# Mutating a minibinder against an NTF2 fold immunity protein

The target was an NTF2 fold immunity protein domain-containing protein from Prevotellaceae.

Target sequence: MDKIEIAKNRLSNFIKAMNSWEKECNKIEEEDIDETEQFRLQKQMLTDIFSEYCTERKRQNGRPNTISYGAEGSFEYDPEEERIINTNECENKVLITTKREKPMQEEFIYTLLWKGGNWLLDSKKRYSRWKNKWEVVSL

Starting binder sequence: LTIEKPEIKSFDDLEAWVEDALREAAEYGRDELHRARDRRARGEDAPPDGSVARGVLRELRRFLGQVAAIVLSALRQLARQ

The two are predicted to dock like this:
Amino acid sequence: MDKIEIAKNRLSNFIKAMNSWEKECNKIEEEDIDETEQFRLQKQMLTDIFSEYCTERKRQNGRPNTISYGAEGSFEYDPEEERIINTNECENKVLITTKREKPMQEEFIYTLLWKGGNWLLDSKKRYSRWKNKWEVVSL
Amino acid sequence: LTIEKPEIKSFDDLEAWVEDALREAAEYGRDELHRARDRRARGEDAPPDGSVARGVLRELRRFLGQVAAIVLSALRQLARQ
């Protein structure tokens, strides 16, 4: 299997995992359990996803250190809305550009690094049309 | 929430700026609620969700008022072109 196709599959699976996590977080909010236990469950699932898909880089100002998720109709990750529009390979990096139309038009670049026989997500950028530049955002 | 007043030269610029502003507002509200939950989960003294929500709504009303003022100013400026 082509290394770039493997990288695209890794990103797609990450997006699916994050979408499922956002949905599960909303379900947990509806359960009749202690708020502290709700948060612990939500954070543990998020940490597990990052351990599987992401580099071990310290992410002090975002996920998985903090919890942030959307609700139905505004999920931050949606495999039915976000599509890959370009890939660039450079040494041990793959840059995957995605686009989504809903709820708002957005373009992202994900940087994946080849480490230990796997493509791991390292960073994400979002395009700012009015500033005409790519800005780092949290995964 | 802080706002940078942009130099808007087209309707596309205005739309993009508004989209960024709305995204920041939504993230602010979500993050404030999650931050308060995180503090309570760690046993820290933090306001309940109702109090957090009222503070968020007050800030959002203020911020969106600024956004509206900028949009109106930009529309007047574009109309003169």

All structures and binding outcomes described here were computed, and none was measured in an experiment.

## W17F

W17F left predicted binding about the same. In the binder's first helix, W17 had packed against target W130, and phenylalanine kept that contact, suggesting that a smaller aromatic ring was enough. Nearby, binder D20 exchanged its hydrogen bonds to target S128 and W130 for a salt bridge and a backbone hydrogen bond with target R129. The starting design remained the incumbent.

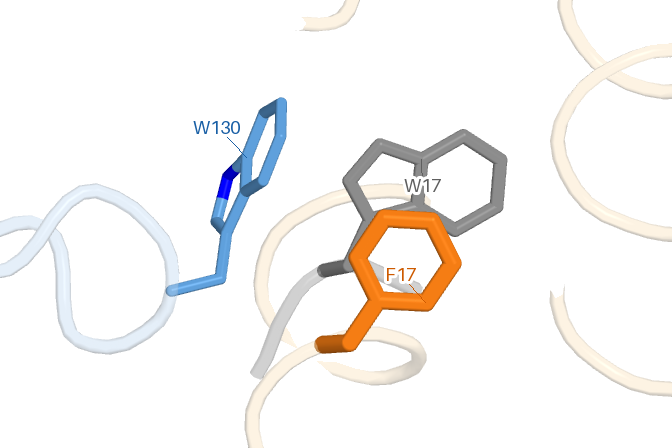
W17F beside target W130, with the old side chain in gray, the new one in orange and target residues in blue. These views use one predicted model apiece and draw its polar contacts as dashes; the text goes by what most predictions agree on, which may be fewer bonds.

## R30A

R30A underperformed in silico and was discarded. The arginine, in helix 1, had hydrogen-bonded to target S68, packed against Y69 and formed a salt bridge with E76. Alanine has neither the reach nor the charge for that role, which may be why the variant could not be placed reliably on the target.

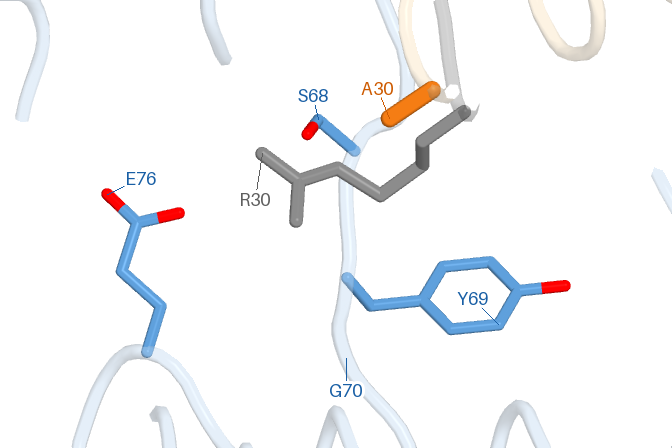
R30A with target S68, Y69, G70 and E76.

## D20E

D20E brought a predicted gain and became the incumbent. Like the aspartate, this helix 1 glutamate hydrogen-bonded to target S128 and W130 and packed against W130. Its extra methylene may have allowed a more comfortable geometry, although it also brought the charge near target E135. Farther along, binder R37 gained a salt bridge to target E29 and lost a hydrogen bond to Q42, so the benefit need not have been local.

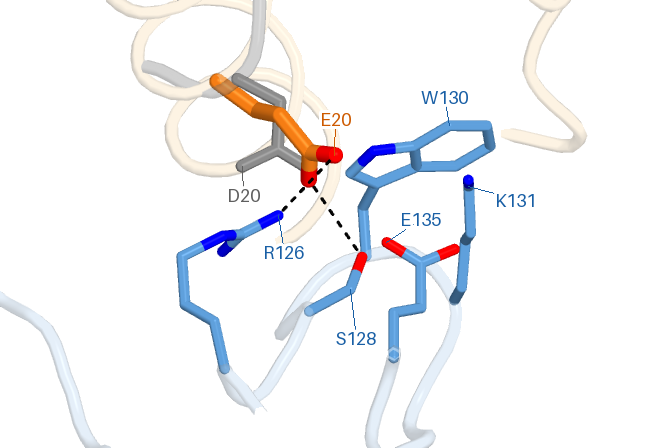
D20E among target R126, S128, W130, K131 and E135.

## P6R+R37D+L72F

Together, P6R+R37D+L72F were predicted to weaken binding, and the incumbent stayed. In the binder's N-terminal loop, R6 packed on target W130 as proline had, and added a hydrogen bond to its backbone. In helix 1, D37 made no lasting contact where arginine had paired with target E29. Binder position 72, in helix 2, had no stable contact with either side chain. Putting an acid near target glutamates was a plausible cause, but this variant could not separate the mutations.

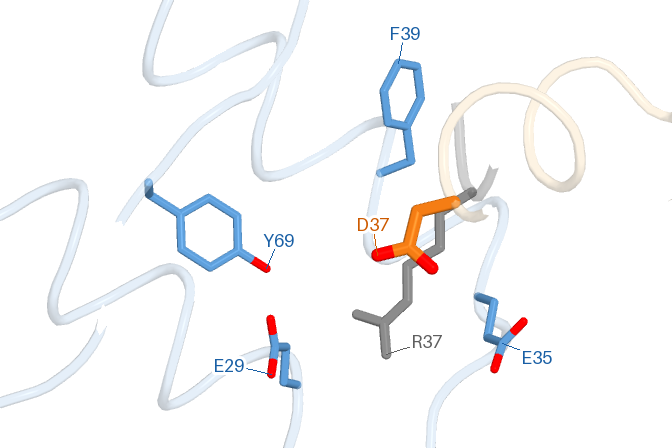
R37D with target E29, E35, F39 and Y69.

## E7Y

With E7Y, the prediction hardly moved. The glutamate, in the binder's N-terminal loop, had only grazed target W130, and tyrosine found no consistent partner. An aromatic ring offers little to an interface without a surface to lie against, and this one was not kept.

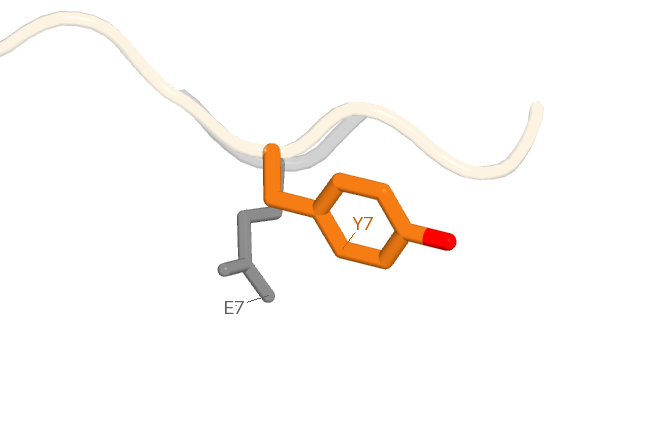
E7Y, with no target residue near enough to draw.

## A41L

A41L performed on a par with the incumbent in silico and was set aside. Alanine in helix 1 had packed against target F39, and the larger leucine also reached E35 and T36. Meanwhile, binder R37 traded its salt bridge with target E29 for a hydrogen bond to Q42. The site evidently had room for a larger side chain, but broader packing brought no net predicted benefit.

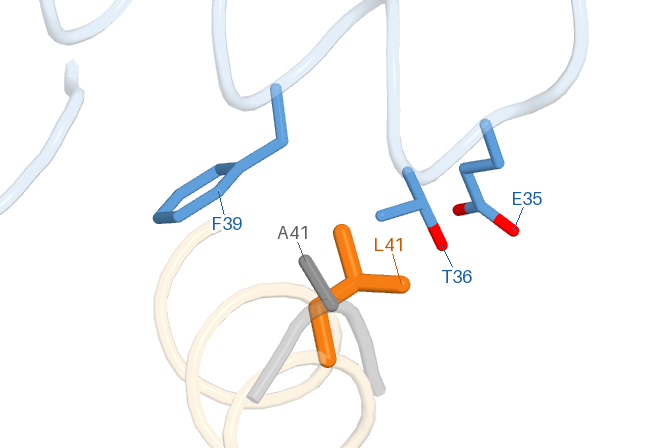
A41L against target E35, T36 and F39.

## P6R

On its own, P6R gave neither a predicted gain nor a loss, and was not retained. The loop arginine again kept proline's packing on target W130 and hydrogen-bonded to its backbone. Contacts shifted around it: binder E15 paired with target R129, while binder E4 lost its salt bridge to target K131. This neutral result pointed toward R37D or L72F as the source of the earlier loss.

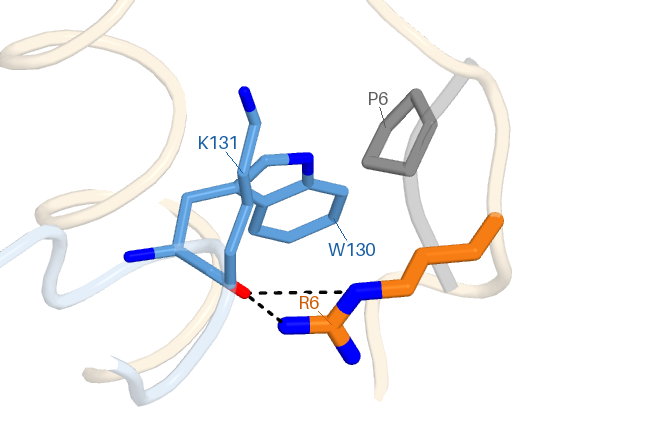
P6R beside target W130 and K131.

## E15S

E15S outperformed the incumbent in silico and replaced it, joining D20E. Neither glutamate nor serine at this helix 1 position held a lasting contact with the target. The only new interaction was a distant hydrogen bond from binder R37 to target Q42, so the contacts offered no clear explanation.

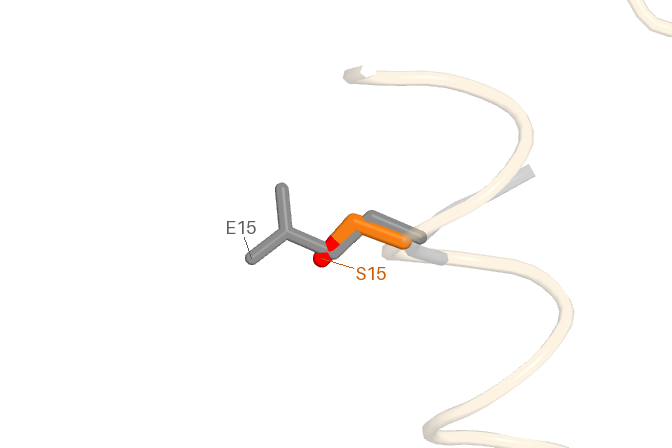
E15S, with no target residue within drawing range.

## D38N

A predicted loss followed D38N, leaving the incumbent in place. The aspartate in helix 1 had packed on target F39. Asparagine kept that contact, added packing on T66 and hydrogen-bonded to the backbone of I67, as its amide is well equipped to do. However, binder R30 lost its hydrogen bond to target S68, and binder E4 its salt bridge to target K131. Losses elsewhere may have outweighed the richer local contacts.

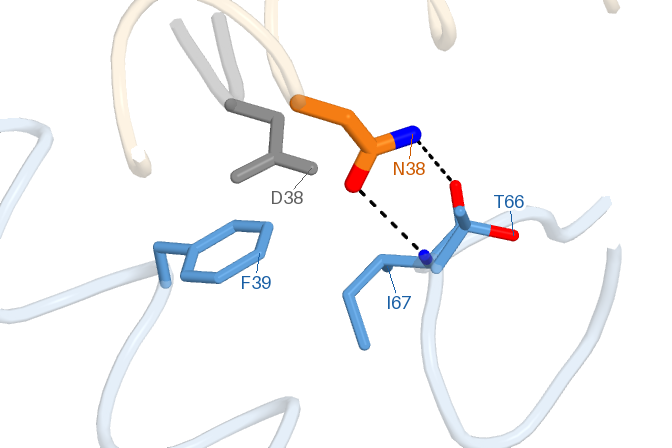
D38N with target F39, T66 and I67.

## W17L+H34E+R37Q

W17L+H34E+R37Q produced a large predicted loss and was dropped. No dependable binding arrangement emerged for this variant, whose mutations all lay in helix 1. In the incumbent, W17 had packed on target W130, and H34 had lain against target I67, S68 and Y69 while hydrogen-bonding to the I67 backbone. Binder R37 had paired with target E29, packed on E35 and hydrogen-bonded to Q42 and Y69. Removing aromatic rings and a positive charge together probably cost too much, though each mutation's share was unknown.

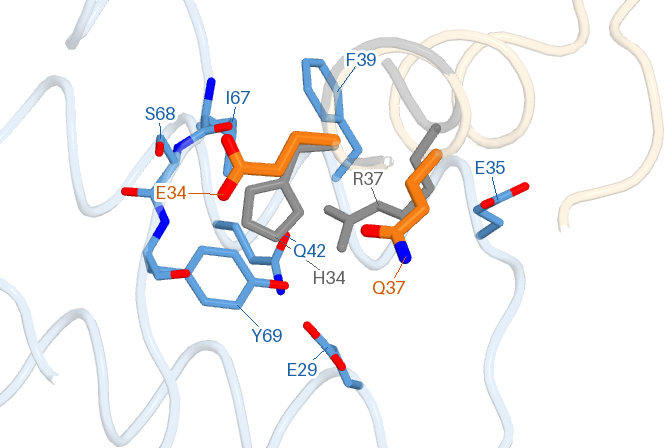
H34E+R37Q laid onto the earlier design's pose, with target E29, E35, F39, Q42, I67, S68 and Y69.

## D13E

D13E made no appreciable difference to predicted binding, so the aspartate stayed. Both acids at this helix 1 position merely brushed target W130. Binder E20 took over from E4 as the partner of target K131, a rearrangement that apparently gave about as much as it took.

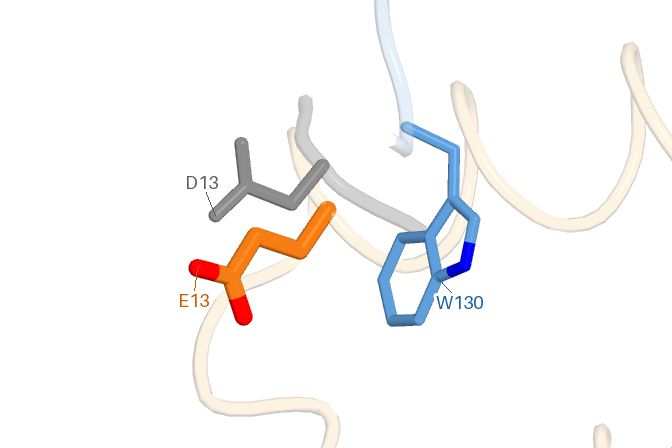
D13E near target W130.

## E20K

E20K was predicted to weaken binding sharply and was rejected. The helix 1 glutamate had packed against and hydrogen-bonded to target S128 and W130, with a further hydrogen bond to the R129 backbone. With lysine, the model found no convincing complex. Lysine's ammonium group cannot accept hydrogen bonds as either acid could, and it may have been repelled by target R126, R129 and K131.

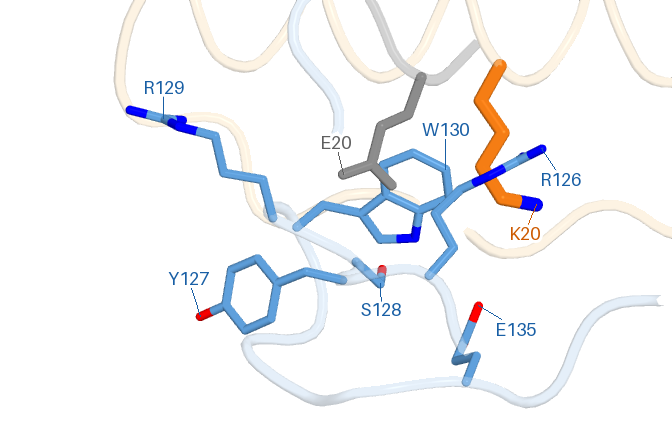
E20K with target R126, Y127, S128, R129, W130 and E135.

## P6E+R30H+R37Y

The combination P6E+R30H+R37Y fell far below the incumbent in silico and went no further. Its position on the target was too uncertain to assign contacts. It had replaced the loop proline that packed on target W130, along with the helix 1 arginines that paired with target E76 and E29. Histidine is shorter than arginine and mostly neutral, and tyrosine is uncharged, so lost charge pairing was a reasonable explanation, although no mutation was isolated.

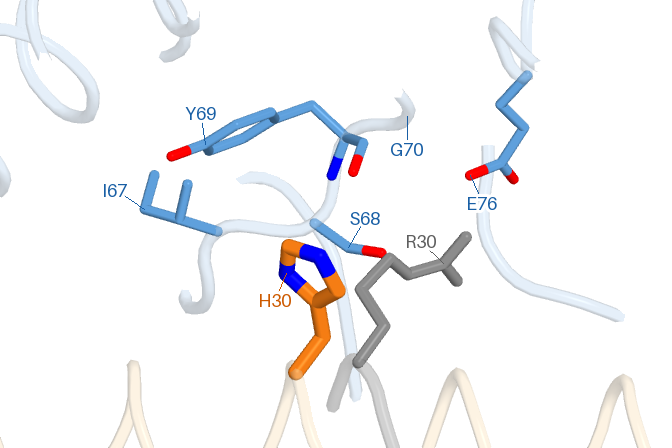
R30H with target I67, S68, Y69, G70 and E76.

## A26Y+G29P+D38N

A26Y+G29P+D38N delivered a large predicted gain and became the incumbent, with D20E and E15S carried along. All three mutations lay in helix 1. Where alanine had made no stable contact, Y26 packed against target S74, P103 and M104, a largely nonpolar patch suited to a ring. Binder P29, like the glycine before it, had no lasting target contact, though proline could have altered the helix's shape. Binder N38 again added target T66 and the I67 backbone to its F39 contact.

Since D38N alone had underperformed, the gain presumably depended on A26Y, G29P or an interplay among the mutations. The tyrosine's packing was the most visible candidate, but it was not tested alone.

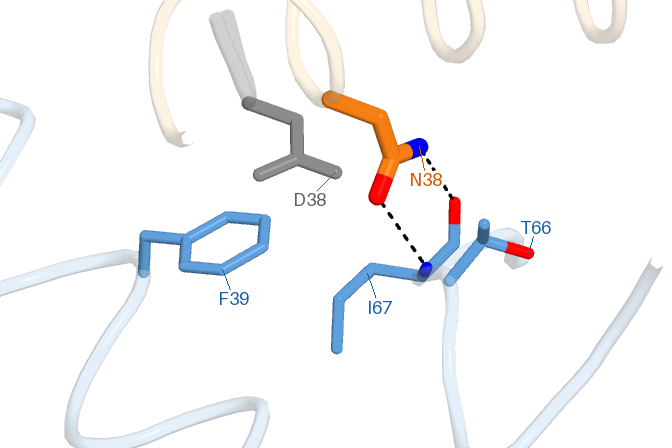
D38N beside target F39, T66 and I67.

## Y26F

Y26F underperformed the new incumbent in silico, and tyrosine was kept. Phenylalanine packed on the same target residues, S74, P103 and M104, while binder E20 lost its salt bridge to target K131. The mutation removed only a hydroxyl, suggesting that this polar tip mattered. The incumbent showed no steady hydrogen bond from it, however, so the reason remained unclear.

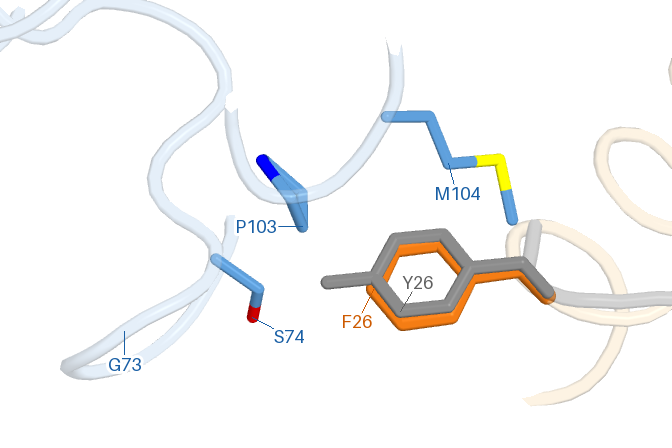
Y26F against target G73, S74, P103 and M104.

## R37A

The model returned a predicted loss for R37A, which was not adopted. Arginine had formed a salt bridge with target E29 and a hydrogen bond with Y69, whereas alanine only skimmed E35. This single mutation supported what the combined variants with aspartate, glutamine and tyrosine had hinted: binder position 37 seemed to need a long, positively charged side chain.

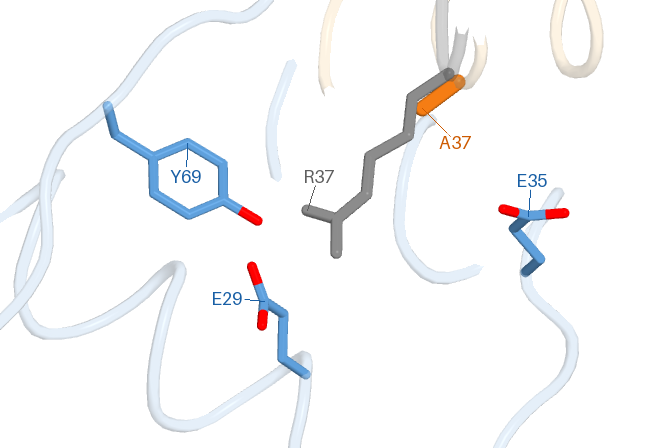
R37A with target E29, E35 and Y69.

## D12Y

Predicted binding was essentially unchanged by D12Y, and the incumbent stood. Aspartate and tyrosine alike made only glancing contact with target R129 from helix 1. Binder S15 gained a hydrogen bond to that arginine through its backbone, but position 12 appeared too peripheral for its chemistry to matter much.

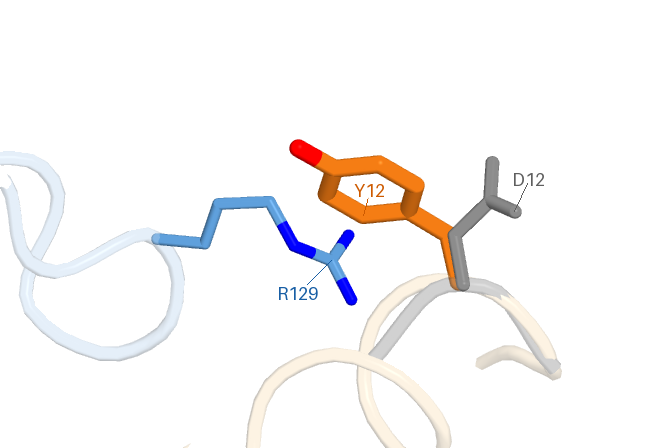
D12Y near target R129.

## R40A

R40A caused a large predicted loss and was abandoned. The helix 1 arginine had formed a salt bridge with target E35, while alanine held no lasting contact. Distant contacts changed too: binder Y26 left target P103 and hydrogen-bonded to S74, and binder E20 lost its pairing with target K131. The R40 salt bridge may therefore have helped seat the whole helix.

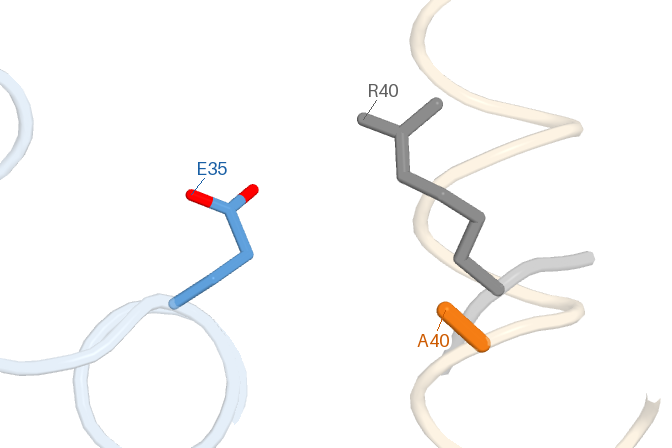
R40A opposite target E35.

## R40Y

R40Y also underperformed by a wide margin in silico, so arginine remained. Tyrosine made only marginal contact with target E35 and T36. Binder R37 shifted to pair with target E35 but gave up E29 in doing so. With both a small and a bulky neutral replacement faring poorly, positive charge seemed to be what position 40 required.

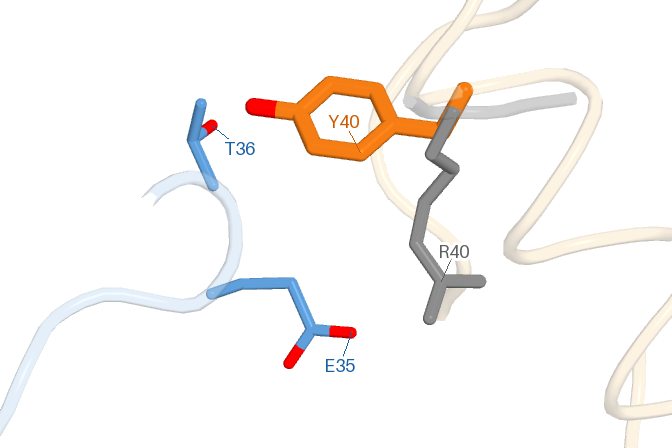
R40Y beside target E35 and T36.

## The resulting design

The best design overall carried E15S+D20E+A26Y+G29P+D38N. It far outperformed the starting binder in silico, and its interface was predicted with confidence.

Final binder sequence: LTIEKPEIKSFDDLSAWVEEALREAYEYPRDELHRARNRRARGEDAPPDGSVARGVLRELRRFLGQVAAIVLSALRQLARQ

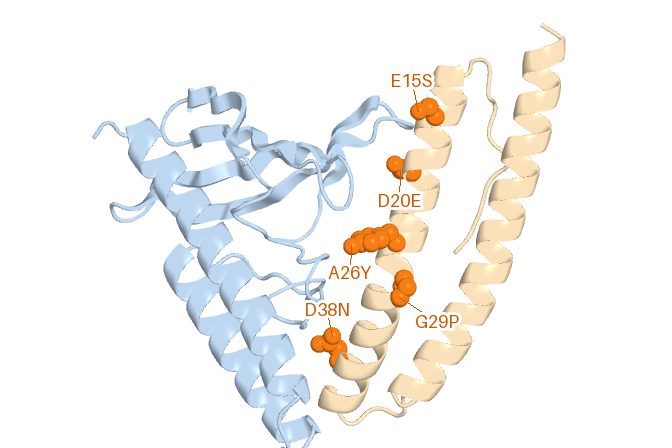
The whole final complex, with the target in pale blue, the binder in pale orange and side chains that differ from the start as orange spheres.

## What the predictions favored

The predictions favored a binder whose first helix matched the target's charges along its length. Arginines at binder positions 30, 37 and 40 paired with target E76, E29 and E35, respectively, and every variant that replaced one fared worse. Position 20 favored an acid, glutamate over aspartate, beside target S128, W130 and K131. Binder E19, R23 and E27 formed salt bridges with target R129, E106 and R126, respectively, but were never varied.

Rings supplied much of the packing. Binder position 17 accepted tryptophan or phenylalanine against target W130, and position 26 favored tyrosine over phenylalanine against target S74, P103 and M104. Binder H34 lay along target S68 and Y69, though it was never mutated alone. Near target F39, binder position 41 tolerated alanine or leucine, while N38 was favored only in company with Y26 and P29.

The changes to avoid, according to the predictions, were removing those three arginines and reversing the charge at position 20. Larger side chains at binder positions 6, 7, 12 and 13 offered no predicted benefit, and extra local contacts counted for little when interactions elsewhere were lost.